# Fitting a nanobody to a Micrococcales NTP pyrophosphohydrolase

This site on an NTP pyrophosphohydrolase from Micrococcales mixes small, greasy side chains with arginines and aspartates, across helices and loops. A binder must cover the nonpolar surface without stranding the charges beside it.

Target sequence: MVPGRISVTPRALERVARGVAADHLGVGSSRVSVRLADSNGSLSVSVTSPLRAAPLGSTADAPGLVTRSEQARAGIARDITALSGSQVGSVALRITGVDIVEPRRVV

Starting nanobody: QVQLQESGGGLVQAGGSLRLSCAASGNIESMSPQGWYRQAPGKEREFVAAIFRYGTPVYADSVKGRFTISRDNAKNTVYLQMNSLKPEDTAVYYCASGALQYWGQGTQVTVSS

Modelled complex:
């Protein structure tokens, strides 16, 4: 059973949004800044954060930064709505830098 | 399909403690975030706590400092440790995962004065 409405305080909503963004962007939440605003009954979310990514050209399965950013925005909107019940009208994502993660591990 | 089962609810006196468990049939870490929600009769279901992929917790203001969410990935289980319980904490507590697509059946917590 999925509830129709969920109540979340503004401070909890901000913390949820930061955690969701950090999760999708692959970084620690302390590195994520989130602003929330009410716009015509929907939530407007602005995210400023680094992005964790593989080195350019490292694997054929790694999405490009544009695709990764689009996936992150969509996932952030979906998860904020899911966790809080608030309808998200937009997510603006400002990537401040890229944390490169080597795809191969040294044993 | 993921199944979630809550346990650990019950009747407790104010000031007491309970630990809720939410066991998942699938890999719980891959279904981040996980959360706890509660619903008192005649009220909306409200957010209580969530835990994200890297283990960062988030709490509603009404429970911060009293409740602790944690996750044991080896046991596919999320916990809610509830301390210093108050009568206003009385509710059915639900766990949820996978962007709230999966919900447990709920477990009743009743705090008497």
């Amino acid at each position: 059973m999925v509830p129709g409405r969920i109540s979340v305080t503004p401070r909890a909503l901000e913390r949820v949004a930061r955690g969701v963004a950090a999760d999708h962007l692959g970084v620690g939440s302390s590195r994520v800044s989130v602003r929330l605003a009410d716009s015509n009954g929907s939530l407007s979310v602005s995210v400023t954060s680094p992005l964790r990514a593989a080195p350019l050209g490292s694997t054929a399965d790694a999405p490009g930064l544009v695709t990764r950013s689009e996936q992150a925005r969509a996932g952030i909107a979906r998860d904020i709505t899911a966790l809080s019940g608030s309808q998200v009208g937009s997510v603006a994502l400002r990537i401040t830098g890229v944390d490169i993660v080597e795809p191969r591990r040294v044993v | 399909q993921v199944q979630l089962q809550e346990s650990g609810g019950g009747l407790v006196q104010a000031g007491g403690s309970l630990r809720l468990s939410c066991a998942a049939s699938g890999n719980i870490e891959s279904m981040s975030p996980q959360g706890w929600y509660r619903q008192a009769p005649g009220k909306e279901r409200e957010f209580v706590a969530a835990i994200f992929r890297y283990g960062t917790p988030v709490y509603a203001d009404s429970v911060k400092g009293r409740f602790t969410i944690s996750r044991d990935n080896a046991k596919n289980t999320v916990y809610l440790q509830m301390n210093s319980l108050k009568p206003e904490d009385t509710a059915v507590y639900y766990c949820a995962s996978g962007a709230l697509q999966y919900w447990g059946q709920g477990t009743q917590v009743t705090v008497s004065s």

All structures and outcomes here are computed, and none has been checked by experiment. Residues are numbered sequentially along each chain, not by an antibody scheme. Changes are always to the binder, and each trial builds on the running best, initially the starting nanobody.

## Leucine in place of Ala99

Consider leucine at CDR3 position 99, where alanine grazes the target's Asp79 and Ala82. Predicted affinity is neither raised nor lowered relative to the running best. Leucine rests against Ala82, but the added contact brings no evident benefit and is not kept.

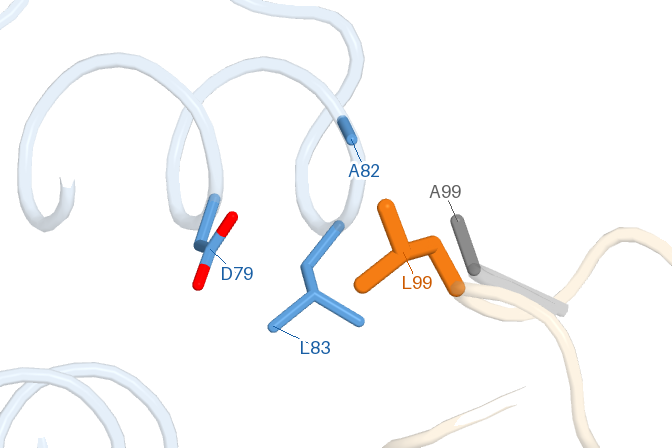
Leucine in place of Ala99 near target Asp79, Ala82 and Leu83, with the old binder overlaid on the new pose (old side chain gray, new orange, target blue). Throughout, dashed lines are the polar contacts of just the one model drawn; the text follows the consensus of the predictions, so the two can differ.

## Leucine in place of Val58

Val58, in CDR2, lies against the target's Arg15 and Val16. Under this change, the modelled interface becomes neither stronger nor weaker. Leucine keeps both partners, but the pose shifts: binder Arg53 gains a salt bridge to target Asp79, while binder Leu100 leaves target Ala82. Gains and losses may cancel, and valine stays.

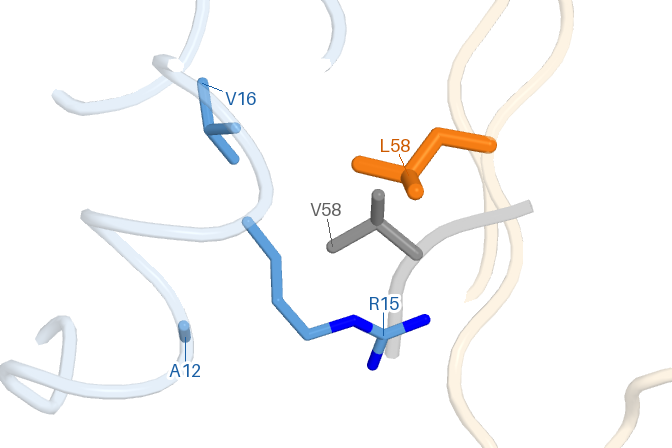
Leucine in place of Val58, beside target Ala12, Arg15 and Val16.

## Tyrosine in place of Val58

Following a change to tyrosine at the same contact with target Arg15 and Val16, the complex is predicted to be less stable. No reliable pose emerges, so the cause is uncertain, though a rigid ring may be too large against this helix.

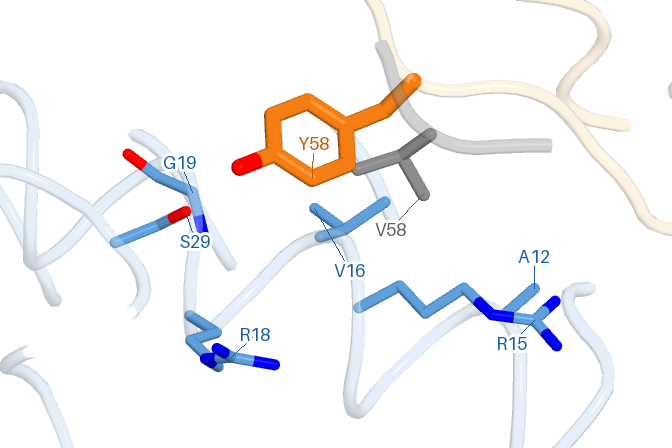
Tyrosine in place of Val58, near target Arg15, Val16 and Arg18.

## Tyrosine in place of Phe52

Consider adding a hydroxyl to CDR2's Phe52, which covers the target's Val16, Gly19, Val20 and Leu83. Predicted affinity is lowered, and the binder's placement becomes uncertain. This nonpolar patch may offer the hydroxyl neither room nor a partner.

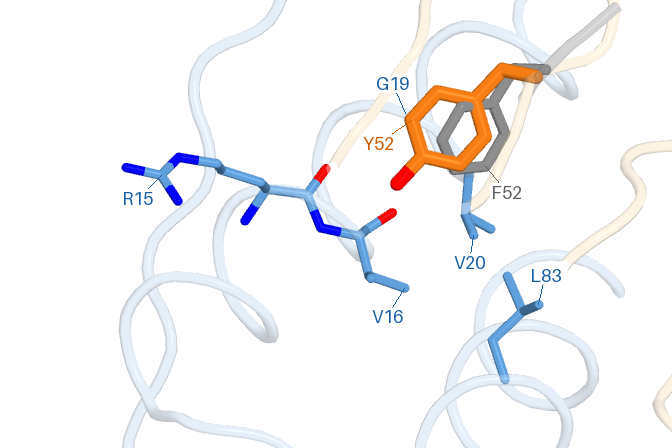
Tyrosine in place of Phe52, overlaid on the earlier pose near target Val16, Gly19, Val20 and Leu83.

## Isoleucine in place of Pro33, histidine in place of Phe52, tyrosine in place of Ala99

Pro33, in CDR1, meets target Leu83, Phe52 covers the nonpolar patch, and Ala99 skims target Asp79 and Ala82. Under these changes, the predicted interface becomes weaker. With no dependable pose, the effects of added bulk and a more polar ring cannot be separated.

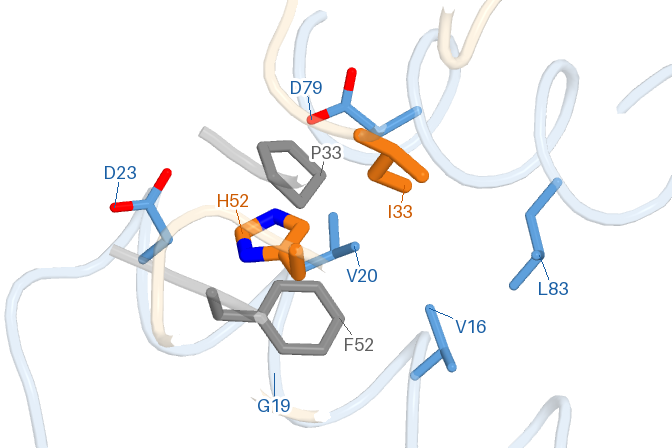
Histidine in place of Phe52 and isoleucine in place of Pro33, near target Val20, Asp23 and Leu83.

## Glutamate in place of Val58

This change puts a negative charge where valine meets target Arg15 and Val16. Following it, the modelled complex is about equally stable. Glutamate forms a salt bridge with target Arg18 and a hydrogen bond with Ser29, which apparently only repay the lost packing. Valine stays.

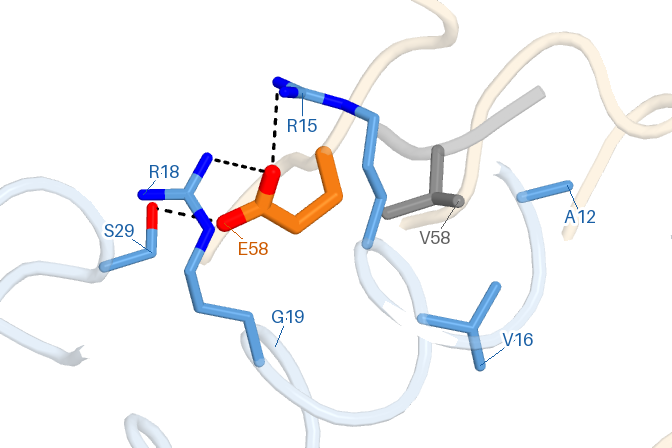
Glutamate in place of Val58, near target Arg15, Arg18 and Ser29.

## Tyrosine in place of Phe52, alanine in place of Tyr54, serine in place of Thr56

Consider changing CDR2 more broadly. Phe52 covers the nonpolar patch, Tyr54 touches target Gly26 and hydrogen-bonds to target Arg52, and Thr56 brushes target Ser29. Predicted affinity is lowered, and no convincing pose is found. Tyrosine at 52 was unfavorable alone and could account for this, so the other changes remain unjudged.

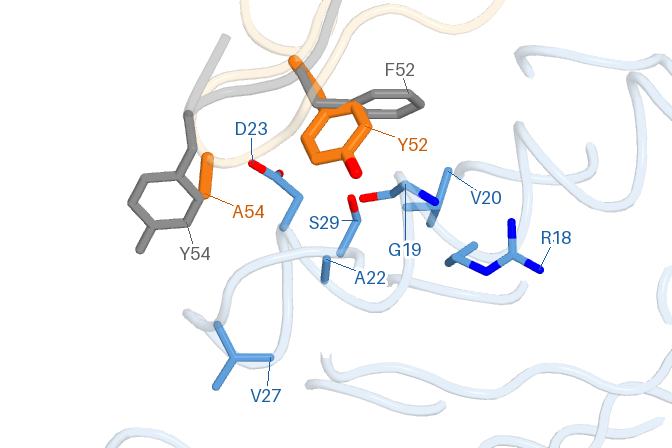
Tyrosine in place of Phe52 and alanine in place of Tyr54, overlaid on the earlier pose near target Gly19, Asp23 and Ser29.

## Isoleucine in place of Phe52, lysine in place of Val58, serine in place of Ala99

Phe52 and Val58 share target Val16, while Ala99 lightly contacts target Asp79 and Ala82. Under these changes, the computed interface becomes weaker, with no trustworthy pose. Lysine might be repelled by the target's nearby arginines, but this trial cannot isolate that effect.

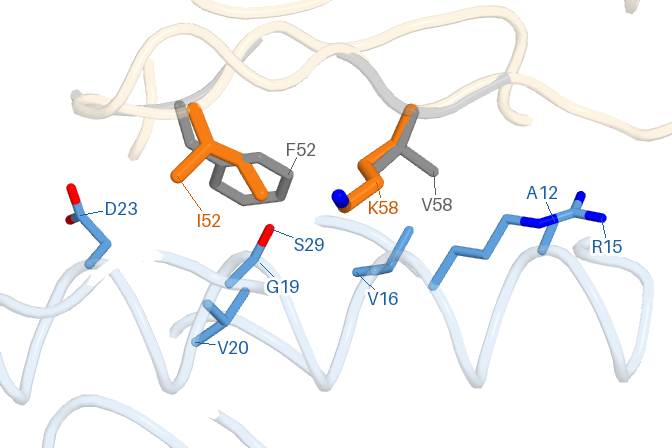
Isoleucine in place of Phe52 and lysine in place of Val58, overlaid on the earlier pose near target Arg15, Val16 and Val20.

## Glycine in place of Ala99

This change removes the methyl group beside target Asp79 and Ala82. Following it, the complex is predicted to be far more stable, and the design becomes the running best. Gly99 only grazes target Ala82 and Leu83, while binder Arg45 gains contact with target Ile6. Since leucine was neutral here, simple crowding is an unlikely explanation. Glycine may instead allow a backbone shape that seats CDR3 better.

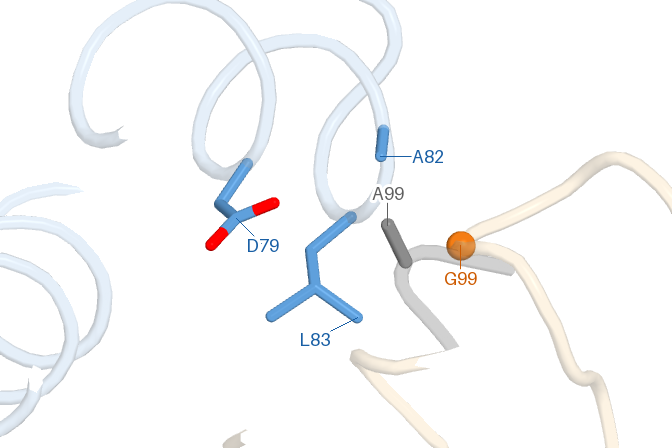
Glycine in place of Ala99, beside target Asp79, Ala82 and Leu83.

## Aspartate in place of Glu29, alanine in place of Gly99, arginine in place of Gln101

Consider changes across CDR1 and CDR3. Glu29 touches target Val106, Gly99 skims target Ala82 and Leu83, and Gln101 has no persistent partner. Predicted affinity is lowered. Neither Asp29 nor Arg101 holds a contact, and binder Pro33, Arg45 and Ala50 lose target Ala82, Ile6 and Leu83, respectively. Undoing the glycine is the likeliest cause, though Asp29 may contribute.

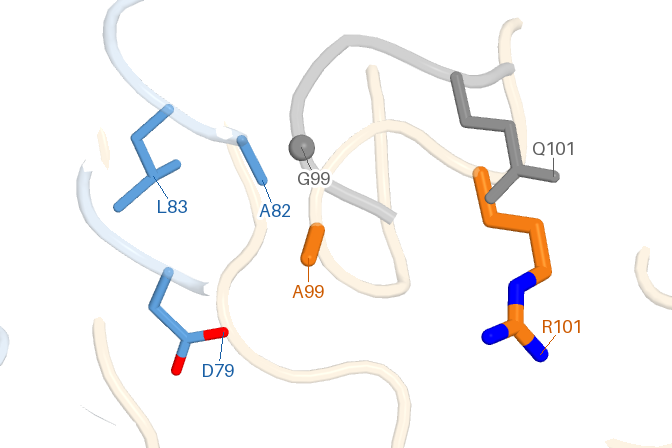
Alanine in place of Gly99 and arginine in place of Gln101, with target Asp79, Ala82 and Leu83.

## Arginine in place of Gln101

Gln101 makes no lasting contact with the target. Under this change alone, the modelled interface becomes neither stronger nor weaker. Arginine finds no partner either, suggesting it had little part in the previous loss. Glutamine stays.

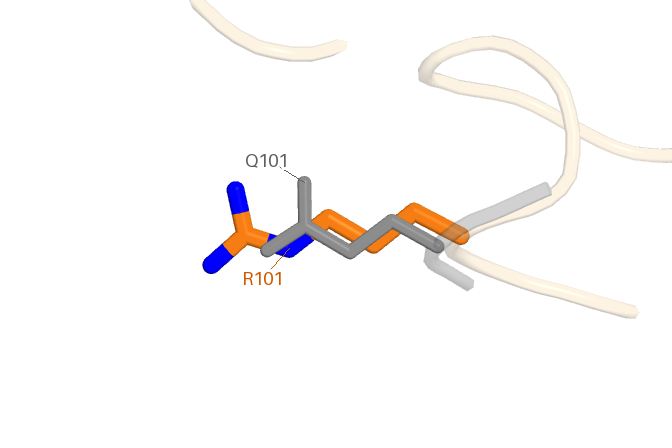
Arginine in place of Gln101, with no target residue close enough to draw.

## Methionine in place of Gln34

Gln34, in CDR1, also lacks a regular target partner. Following this change, the complex is predicted to be far less stable. Methionine just reaches target Leu83, binder Pro33 loses target Ala82, and binder Arg53 approaches the like-charged target Arg78. These modest shifts do not readily explain so large a loss.

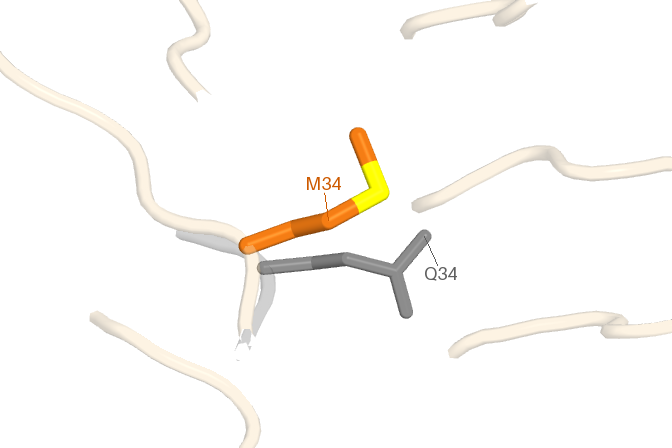
Methionine in place of Gln34, with no target residue close enough to draw.

## Arginine in place of Met31, methionine in place of Gln34, alanine in place of Phe52

Consider pairing changes at Met31 and Gln34, neither steadily touching the target, with removal of the Phe52 ring, now against target Gly19, Val20, Asp23 and Leu83. Predicted affinity is greatly raised, and all these changes pass into the running best.

Arg31 finds no partner, Met34 brushes target Leu83, and Ala52 sits against target Asp23. Binder Phe47 gains target Ala12 but loses its backbone bond to Ser7. Binder Arg53 bridges to target Asp79, despite nearing Arg78, and binder Lys64 moves away from target Arg15. Removing the ring may let CDR2 settle closer to the helix, but no change can take sole credit. Met34 was very unfavorable alone, so context evidently matters.

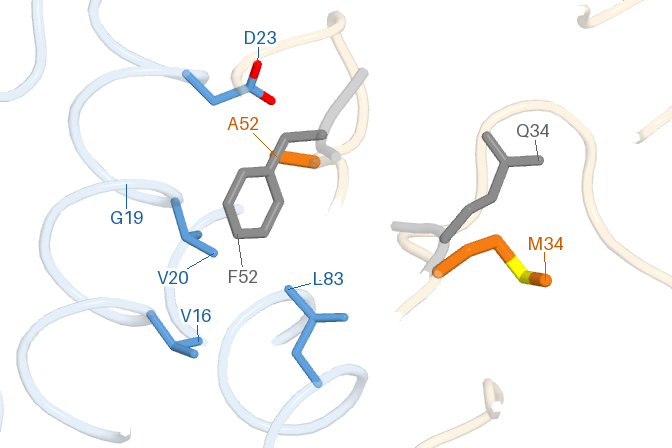
Alanine in place of Phe52 and methionine in place of Gln34, near target Val20, Asp23 and Leu83.

## Tryptophan in place of Arg53, asparagine in place of Gly99 and Leu100

Arg53 pairs with target Asp79 and bonds through its backbone to Asp23. Gly99 now shares a backbone hydrogen bond with target Ala82, and Leu100 covers target Ile6, Ser84 and Gly85. Under these changes, the predicted interface becomes far weaker.

Trp53 keeps the Asp23 bond and reaches target Val106, but cannot form the salt bridge. Asn99 loses the backbone bond, and Asn100 trades its packing for a hydrogen bond to the target's Ala82 backbone. Any of these losses could contribute.

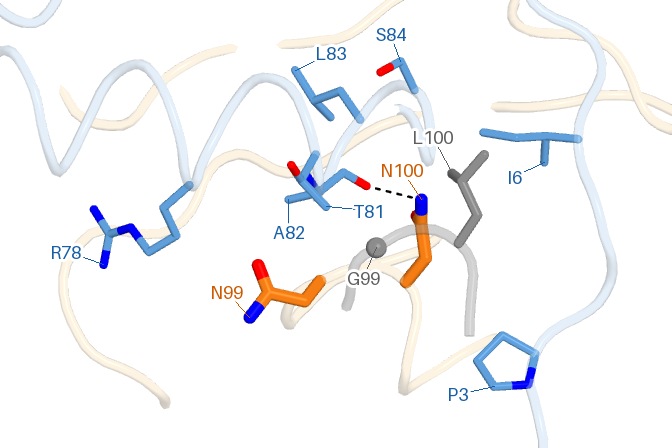
Asparagine in place of Leu100 and Gly99, near target Ile6, Ala82 and Ser84.

## Proline in place of Leu100

Leu100 lies across target Ile6, Ser84 and Gly85. Following this change, the computed complex is about equally stable. Proline only skims Ile6 and Gly85, and binder Arg45 loses target Ile6. Leucine stays, though its full packing seems dispensable.

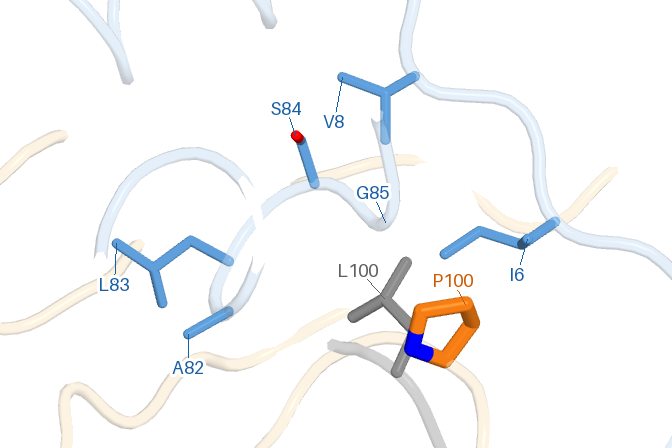
Proline in place of Leu100, near target Ile6, Ser84 and Gly85.

## Tyrosine in place of Pro33, leucine in place of Ala50, serine in place of Tyr54

Consider enlarging Pro33, which meets target Asp79 and Leu83, and Ala50, also against Leu83, while shrinking Tyr54, which lies against target Asp23 and bonds to it through the backbone. Predicted affinity is greatly lowered.

Tyr33 adds target Val20 and Asp23, Leu50 adds Val16, and Ser54 hydrogen-bonds to Asp23. However, binder Arg53 loses its backbone bond to Asp23 and binder Arg45 leaves target Ile6. The added bulk may prop the surfaces apart, although losing the Tyr54 ring could also matter.

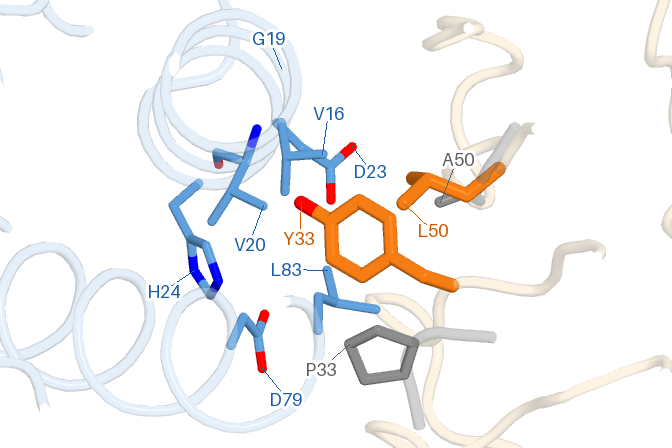
Tyrosine in place of Pro33 and leucine in place of Ala50, near target Val16, Val20, Asp23 and Leu83.

## The resulting design

The overall best carries Arg31, Met34, Ala52 and Gly99. It is predicted to bind far better than the starting nanobody, with a confidently modelled interface.

Final sequence: QVQLQESGGGLVQAGGSLRLSCAASGNIESRSPMGWYRQAPGKEREFVAAIARYGTPVYADSVKGRFTISRDNAKNTVYLQMNSLKPEDTAVYYCASGGLQYWGQGTQVTVSS

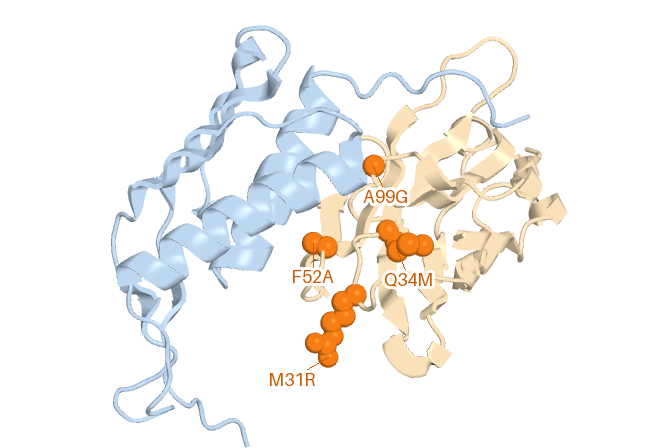
The final complex, with the target pale blue, the binder pale orange and the changed side chains as orange spheres.

## What this target wants from a binder

The predictions favor a close approach, with small residues leaving the backbone free to make hydrogen bonds. The clearest case is binder Gly99, which bonds to target Ala82. In CDR2, alanine is favored at 52, at least alongside Arg31 and Met34, and the backbone from Arg53 through Thr56 gathers around target Asp23.

Nonpolar and aromatic binder residues cover the greasy surface. Pro33 and Ala50 meet target Leu83, Phe47 covers Ala12 and Val16, and Tyr37, Leu100 and Trp103 surround Ile6. Charges pair at the margins, binder Asp61 with target Arg11 and Arg15, and binder Arg53 with target Asp79. Several of these contacts were never tested individually.

Binder position 58 accepts valine, leucine or glutamate, position 100 tolerates proline, and position 101 tolerates arginine. The predictions disfavor tyrosine at 52 or 58, methionine at 34 without its accompanying changes, and the combination that enlarges 33 and 50 while shrinking 54. Added side-chain contact alone is a poor guide to predicted affinity at this site.